# Designing a minibinder for tyrosyl-DNA phosphodiesterase 2

A site built largely from β-strands poses a double chemical problem: a binder must satisfy backbone hydrogen bonds while fitting its side chains among greasy, polar and charged neighbours. Here the site belongs to tyrosyl-DNA phosphodiesterase 2 from bdelloid rotifers, and the binder has 87 residues. All structures and effects come from computation, not experiment.

Target sequence: MDRNLLIVHAIYEGSIEIDLMTSHHESCKPGANERVRQLKLCFEKMIEAPANRIVLFGGDLNMRDNELIRAGNIPAGICDLWIEMGKREEYAYTWDMQLNTNLDFSANNFRPRCRFDRMYFRGATSPTVKFKPISFKLQGLEIIQSIQRFCSDHWAIQAEFEV

Starting binder: RRITVVELGVPAPFAVIDALVANERAQRIAARLRFEIEMRDGRSYEVRPLASTRDEVEFEVTRPGEEPVRRTFPKRDILVITLIRAN

Predicted complex (target, then binder):
Amino acid sequence: MDRNLLIVHAIYEGSIEIDLMTSHHESCKPGANERVRQLKLCFEKMIEAPANRIVLFGGDLNMRDNELIRAGNIPAGICDLWIEMGKREEYAYTWDMQLNTNLDFSANNFRPRCRFDRMYFRGATSPTVKFKPISFKLQGLEIIQSIQRFCSDHWAIQAEFEV
Amino acid sequence: RRITVVELGVPAPFAVIDALVANERAQRIAARLRFEIEMRDGRSYEVRPLASTRDEVEFEVTRPGEEPVRRTFPKRDILVITLIRAN
């Protein structure tokens, strides 16, 4: 219950207004109802942002697909950038027990891969602003040689936009 | 004409607040910033961070036409933190 949403109102190159949003949602099985509430809030804030603003929301949402359904699915006008950029399997799983050896704690050989981190995008429509997604990738997949660990338990999302 | 955005998967909105109150230099930066917090009960406050502990955050709370007052809020009671541009 101590998770919250951070919003930053920004201006790119003096003219393009952008809301940058991030959240870290509840992680445990008992937190499913709270995760749904958190996701609804995040989408609500994306929709409520003034129509002249680009809105970009990224975070460790700990989301399961059934929780997205419970939250009412992705609202009209918002897209999931992984999906928008072609649903490439190589960039799907941000929390990956098959590849990330930092996560070697399964009691059996169950090695799940999860898309817990997501990035959602809402364009500006009044007026329309040229701000186009052009790539979605994962980063942080290089082992730090001195400690033989990755830098994080999650891969980072990198998105690029053409303006 | 490209913008790159990276989501690092790190916790949390309070990491920003904690950094802004960490020392005198950070607090000078914070003094030029304005935040809005929305509480889980729906109330909102315009604030500037002053101090932070594991479980609580102290803000200077501002209302139009009034002198700022210092208040301490449980972190768990805060739902949304918005960094708003100062004009």

The binder's first strand (positions 1 to 7) pairs with the target's strand from I157 to V163, and its sixth strand pairs with target L5 to H9. Each round edits the parent, meaning the best design so far. Numbered positions always refer to the binder.

## Round 1

Q: Does E to K at position 7 affect predicted binding?

A: It seems to: predicted binding improves. The first-strand glutamate sat near target D117, a like charge. Lysine forms a salt bridge with D117 and still lies against target G58 and G59, while binder V10 gains contact with target H24. Turning repulsion into attraction probably explains the gain. This variant becomes the parent.

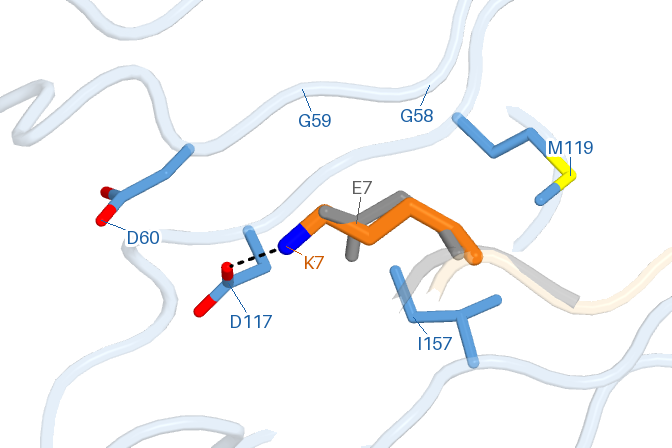
E to K at position 7, with the old side chain gray, the new one orange, and target residues including G58, G59 and D117 blue. These views use one predicted model apiece and draw its polar contacts as dashes; only those that persist from model to model count as bonds in the text.

## Round 2

Q: I to V at position 3: keep or toss?

A: Either; predicted binding is about the same, so the parent stays. Valine loses target F131 but retains target Y12 and V163 and the backbone pairing, which apparently suffices.

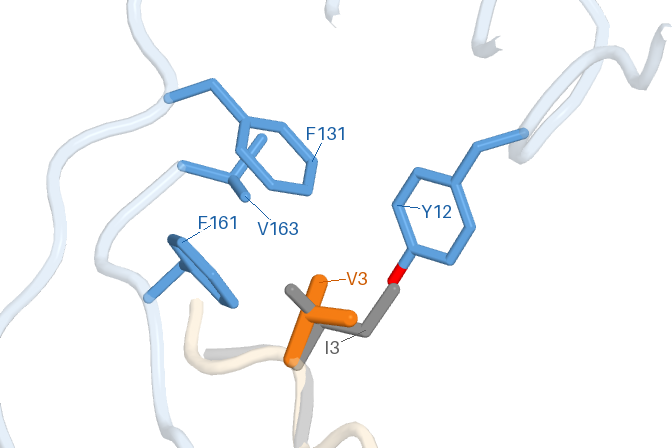
I to V at position 3, with target Y12, F131 and V163.

## Round 3

Q: With P to T at position 13, F to L at 14, E to P at 38 and L to R at 79, is binding predicted to be tighter than the parent's?

A: No, far less tight in the model, which cannot place the variant reliably. In the parent, positions 13 and 14 touch target N4, position 38 forms a salt bridge with target K45, and position 79 rests against target L41. Proline within a strand or charge at a greasy contact could be disruptive, but no edit is isolated.

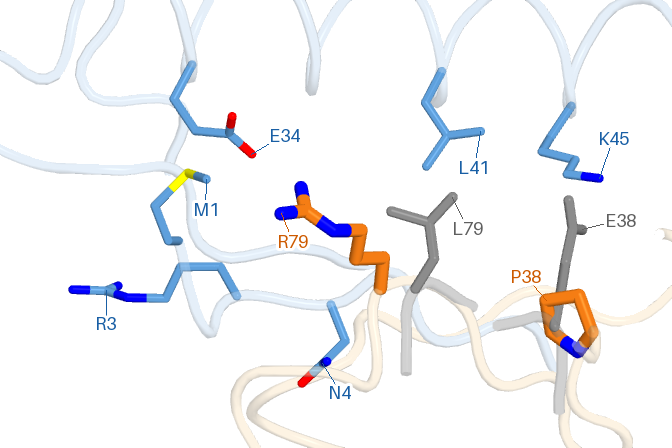
L to R at position 79 and E to P at 38, overlaid on the parent's pose, with target E34, L41 and K45.

## Round 4

Q: Does V to D at position 10 leave less predicted affinity than the parent has?

A: No, about the same, and the parent stays. This loop residue trades packing against target H24 for a hydrogen bond to target S152, plausibly an even exchange. Binder V80 also loses target L41.

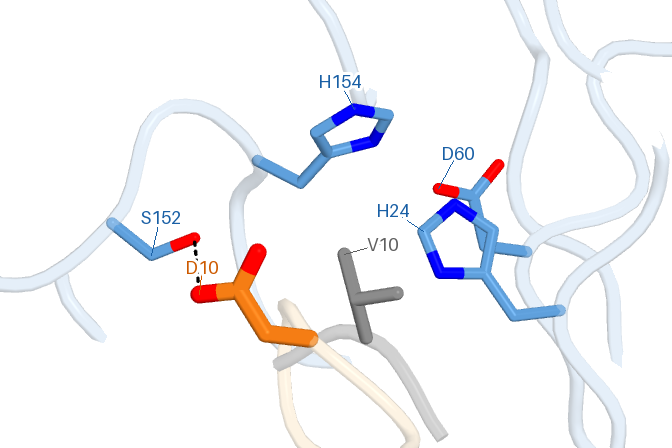
V to D at position 10, with target H24 and S152.

## Round 5

Q: Is R to H at position 1 better, worse or the same for predicted binding?

A: Worse. Both residues make the same backbone hydrogen bond with target V163, so local contacts do not explain the drop. Elsewhere, binder K7 loses packing against target D117, while binder V16 gains target L6.

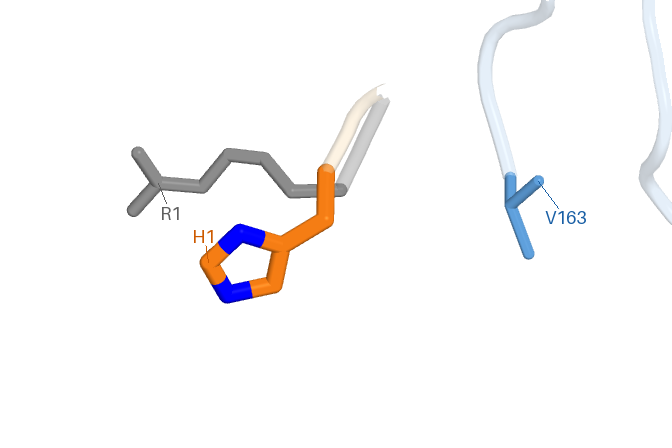
R to H at position 1, with target V163.

## Round 6

Q: Does P to A at position 11 affect modelled binding?

A: It seems to: modelled binding weakens. Proline lies against target T22, S23 and H24, whereas alanine makes no lasting contact, and binder K7 again loses packing against target D117. A small, less rigid residue may support this loop less well.

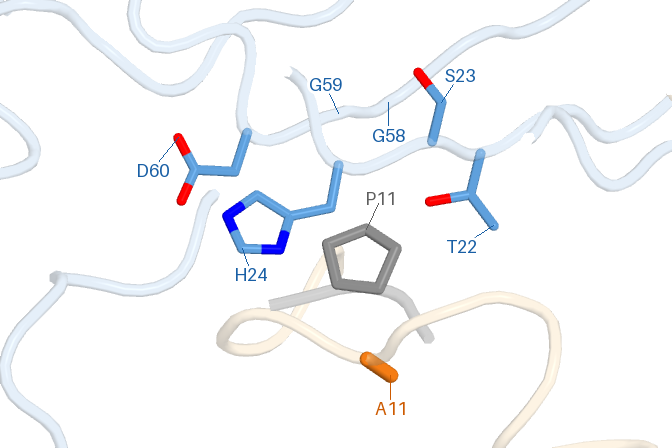
P to A at position 11, with target T22, S23 and H24.

## Round 7

Q: P to Q at position 11, F to H at 14, R to M at 76 and L to Y at 83: keep or toss?

A: Toss; predicted binding worsens greatly. Glutamine only grazes target H24, histidine shifts from target N4 to D2, and position 76 stays peripheral. Tyrosine keeps its contact with target V8 but loses the backbone hydrogen bond to target H9. Both loop and strand may suffer, though blame cannot be assigned.

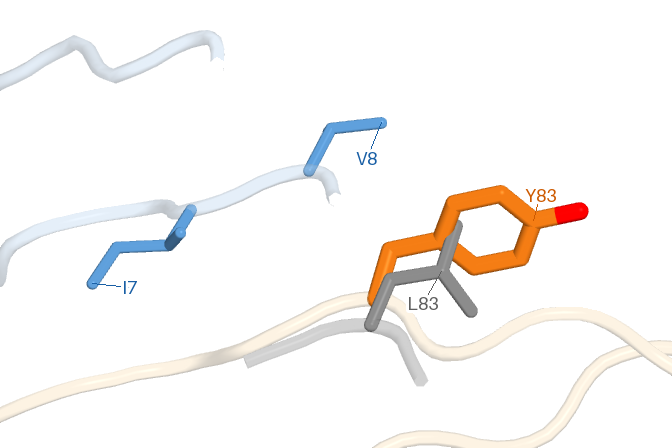
L to Y at position 83, with target I7 and V8.

## Round 8

Q: Is the variant with V to E at position 5 predicted to bind more tightly than the parent?

A: No, far less tightly, and no dependable complex is modelled. Valine sits against target L56 and F161, midway along the paired strand. Burying a carboxylate among those nonpolar side chains is probably very costly.

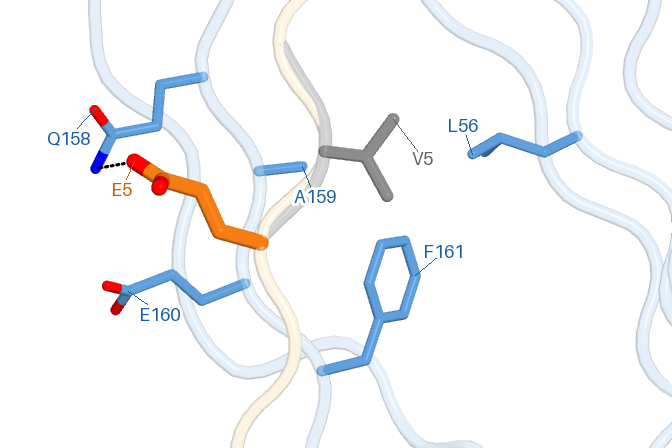
V to E at position 5, with target L56 and F161.

## Round 9

Q: Do K to W at position 7, L to F at 8, V to A at 10 and E to T at 38 leave less predicted affinity than the parent has?

A: Yes, far less. Tryptophan reaches target M119 and hydrogen-bonds to the target's G58 backbone, phenylalanine meets target A156, and alanine touches target T22 to H24. However, the salt bridges to target D117 and K45 disappear. Their loss may outweigh the added packing, although the edits are not separated.

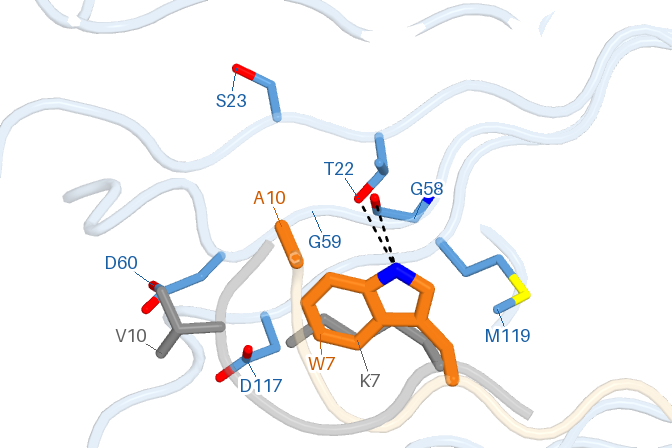
K to W at position 7 and V to A at 10, with target T22, G58, D117 and M119.

## Round 10

Q: Together, are I to V at position 3, V to D at 10, P to L at 11 and F to M at 14 better, worse or the same for predicted binding?

A: Better, and all four enter the new parent. Their own contacts do not explain this: position 3 loses target F131, and the other three only brush the target. Nearby, binder P13 gains target S23 and binder V16 gains target L6, so the helix may sit more favorably. Binder K7 loses packing against target D117 here too, making that loss a doubtful explanation for earlier setbacks.

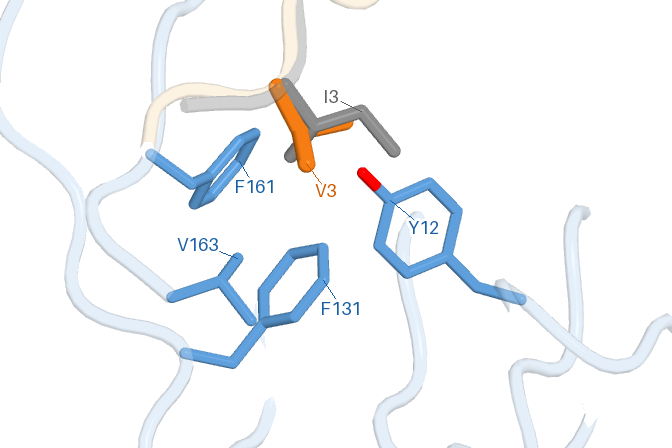
I to V at position 3, with target Y12, F131 and V163.

## Round 11

Q: Does A to T at position 12 affect predicted binding?

A: It seems to: predicted binding improves, and threonine is carried forward. Alanine touched target D2, whereas threonine lies against target H24. Binder L11 gains target T22 and binder M14 gains target N4. A better-seated loop may outweigh losses along the sixth strand, including position 83's backbone hydrogen bond to target H9.

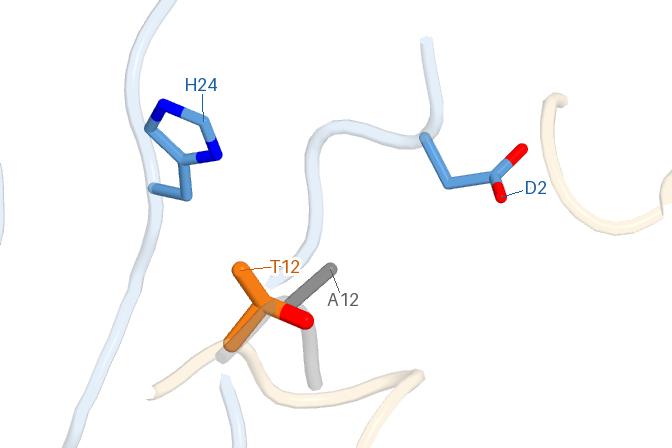
A to T at position 12, with target D2 and H24.

## Round 12

Q: T to I at position 82: keep or toss?

A: Either; computed binding is essentially unaffected, and the parent stays. Both β-branched residues contact target I7 and H9 from the sixth strand, suggesting that the hydroxyl is dispensable.

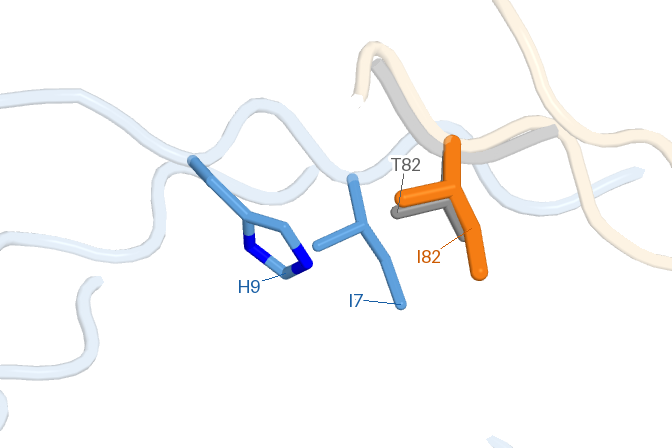
T to I at position 82, with target I7 and H9.

## Round 13

Q: Is the variant with V to S at position 5 predicted to bind more tightly than the parent?

A: No, less tightly. Serine preserves backbone pairing with target A159 but gives up target L56 and F161, and positions 11 and 14 lose packing too. Together with round 8, this suggests that position 5 needs a nonpolar side chain.

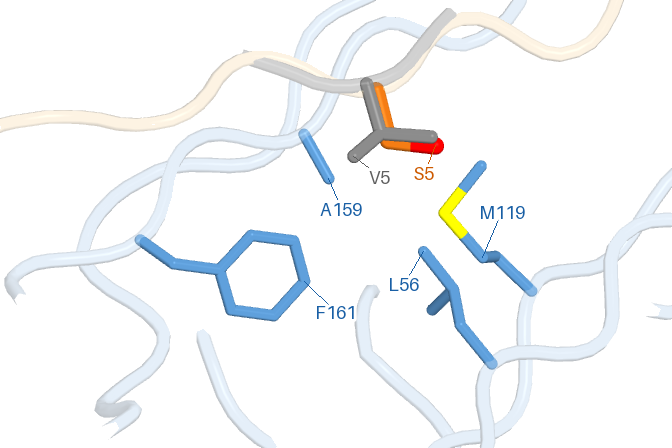
V to S at position 5, with target L56, A159 and F161.

## Round 14

Q: Does A to G at position 51 leave less predicted affinity than the parent has?

A: No, about the same. Neither residue makes a lasting target contact from this third-strand position. The parent stays.

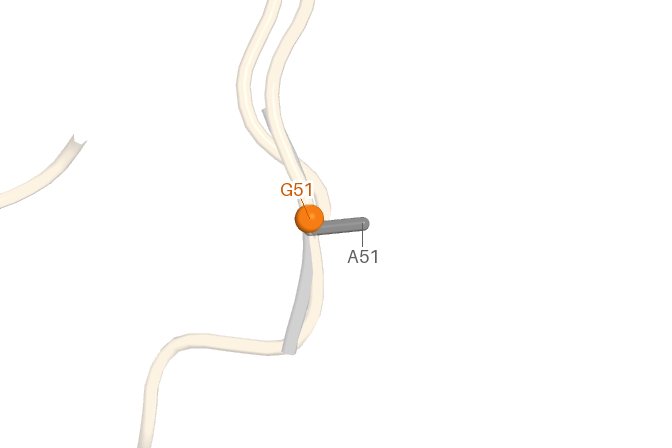
A to G at position 51, with no target residue near enough to draw.

## Round 15

Q: Is R to P at position 76 better, worse or the same for modelled binding?

A: About the same, so the parent stays. The loop arginine only skims target D2, so little seems lost when proline makes no persistent contact.

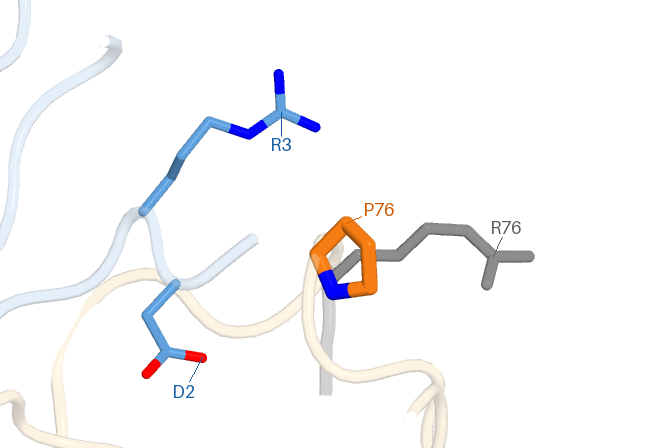
R to P at position 76, with target D2 and R3.

## Round 16

Q: Does V to A at position 3 affect predicted binding?

A: It doesn't appear to, and the parent stays. In this parent, valine touches target Y12, F131 and V163. Alanine loses V163 but keeps the aromatic contacts and backbone pairing with target F161, again suggesting tolerance of size.

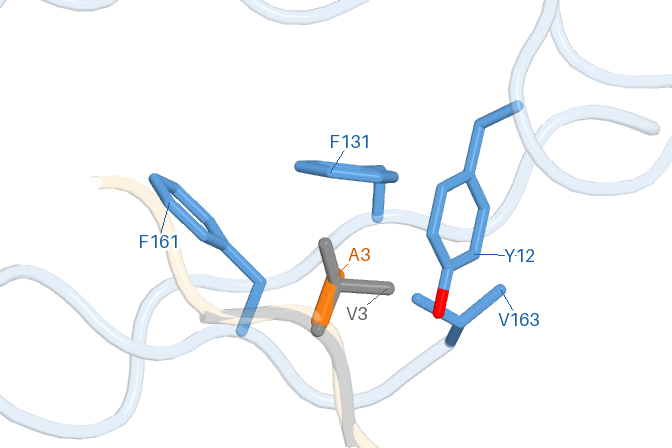
V to A at position 3, with target Y12, F131 and V163.

## What this target wants

The best design comes from round 11 and is predicted to bind far better than the start. It carries I to V at position 3, E to K at 7, V to D at 10, P to L at 11, A to T at 12 and F to M at 14.

Final binder: RRVTVVKLGDLTPMAVIDALVANERAQRIAARLRFEIEMRDGRSYEVRPLASTRDEVEFEVTRPGEEPVRRTFPKRDILVITLIRAN

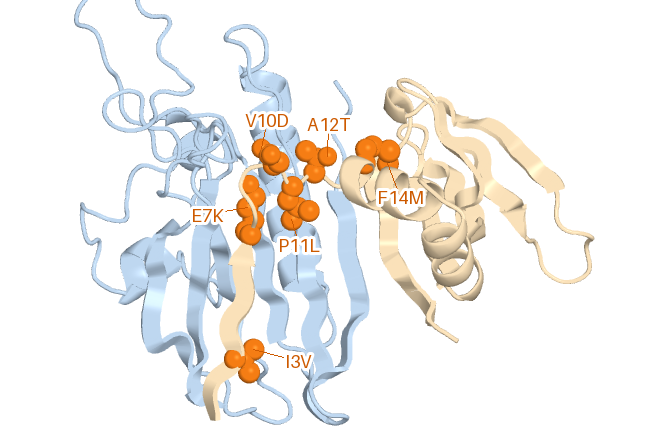
The final complex, with the target pale blue, the binder pale orange, and side chains that differ from the start as orange spheres.

The predictions favor a binder that pairs its first and sixth strands with the target's backbone. Position 5 needs a nonpolar side chain against target L56 and F161, and position 7 does best with lysine facing target D117. In the following loop, threonine at 12 is favored beside target H24. Position 11 fares worse with alanine than with proline, while leucine succeeds as part of a combination.

Leucine at 79 and 83 and the salt bridge from position 38 to target K45 seem worth preserving, though they change only alongside other edits. Position 3 accepts smaller nonpolar residues, and positions 10, 51, 76 and 82 tolerate the single edits tried. The predictions argue against polar or charged residues at 5, an acid at 7, histidine at 1 and, more tentatively, trading salt bridges for bulk.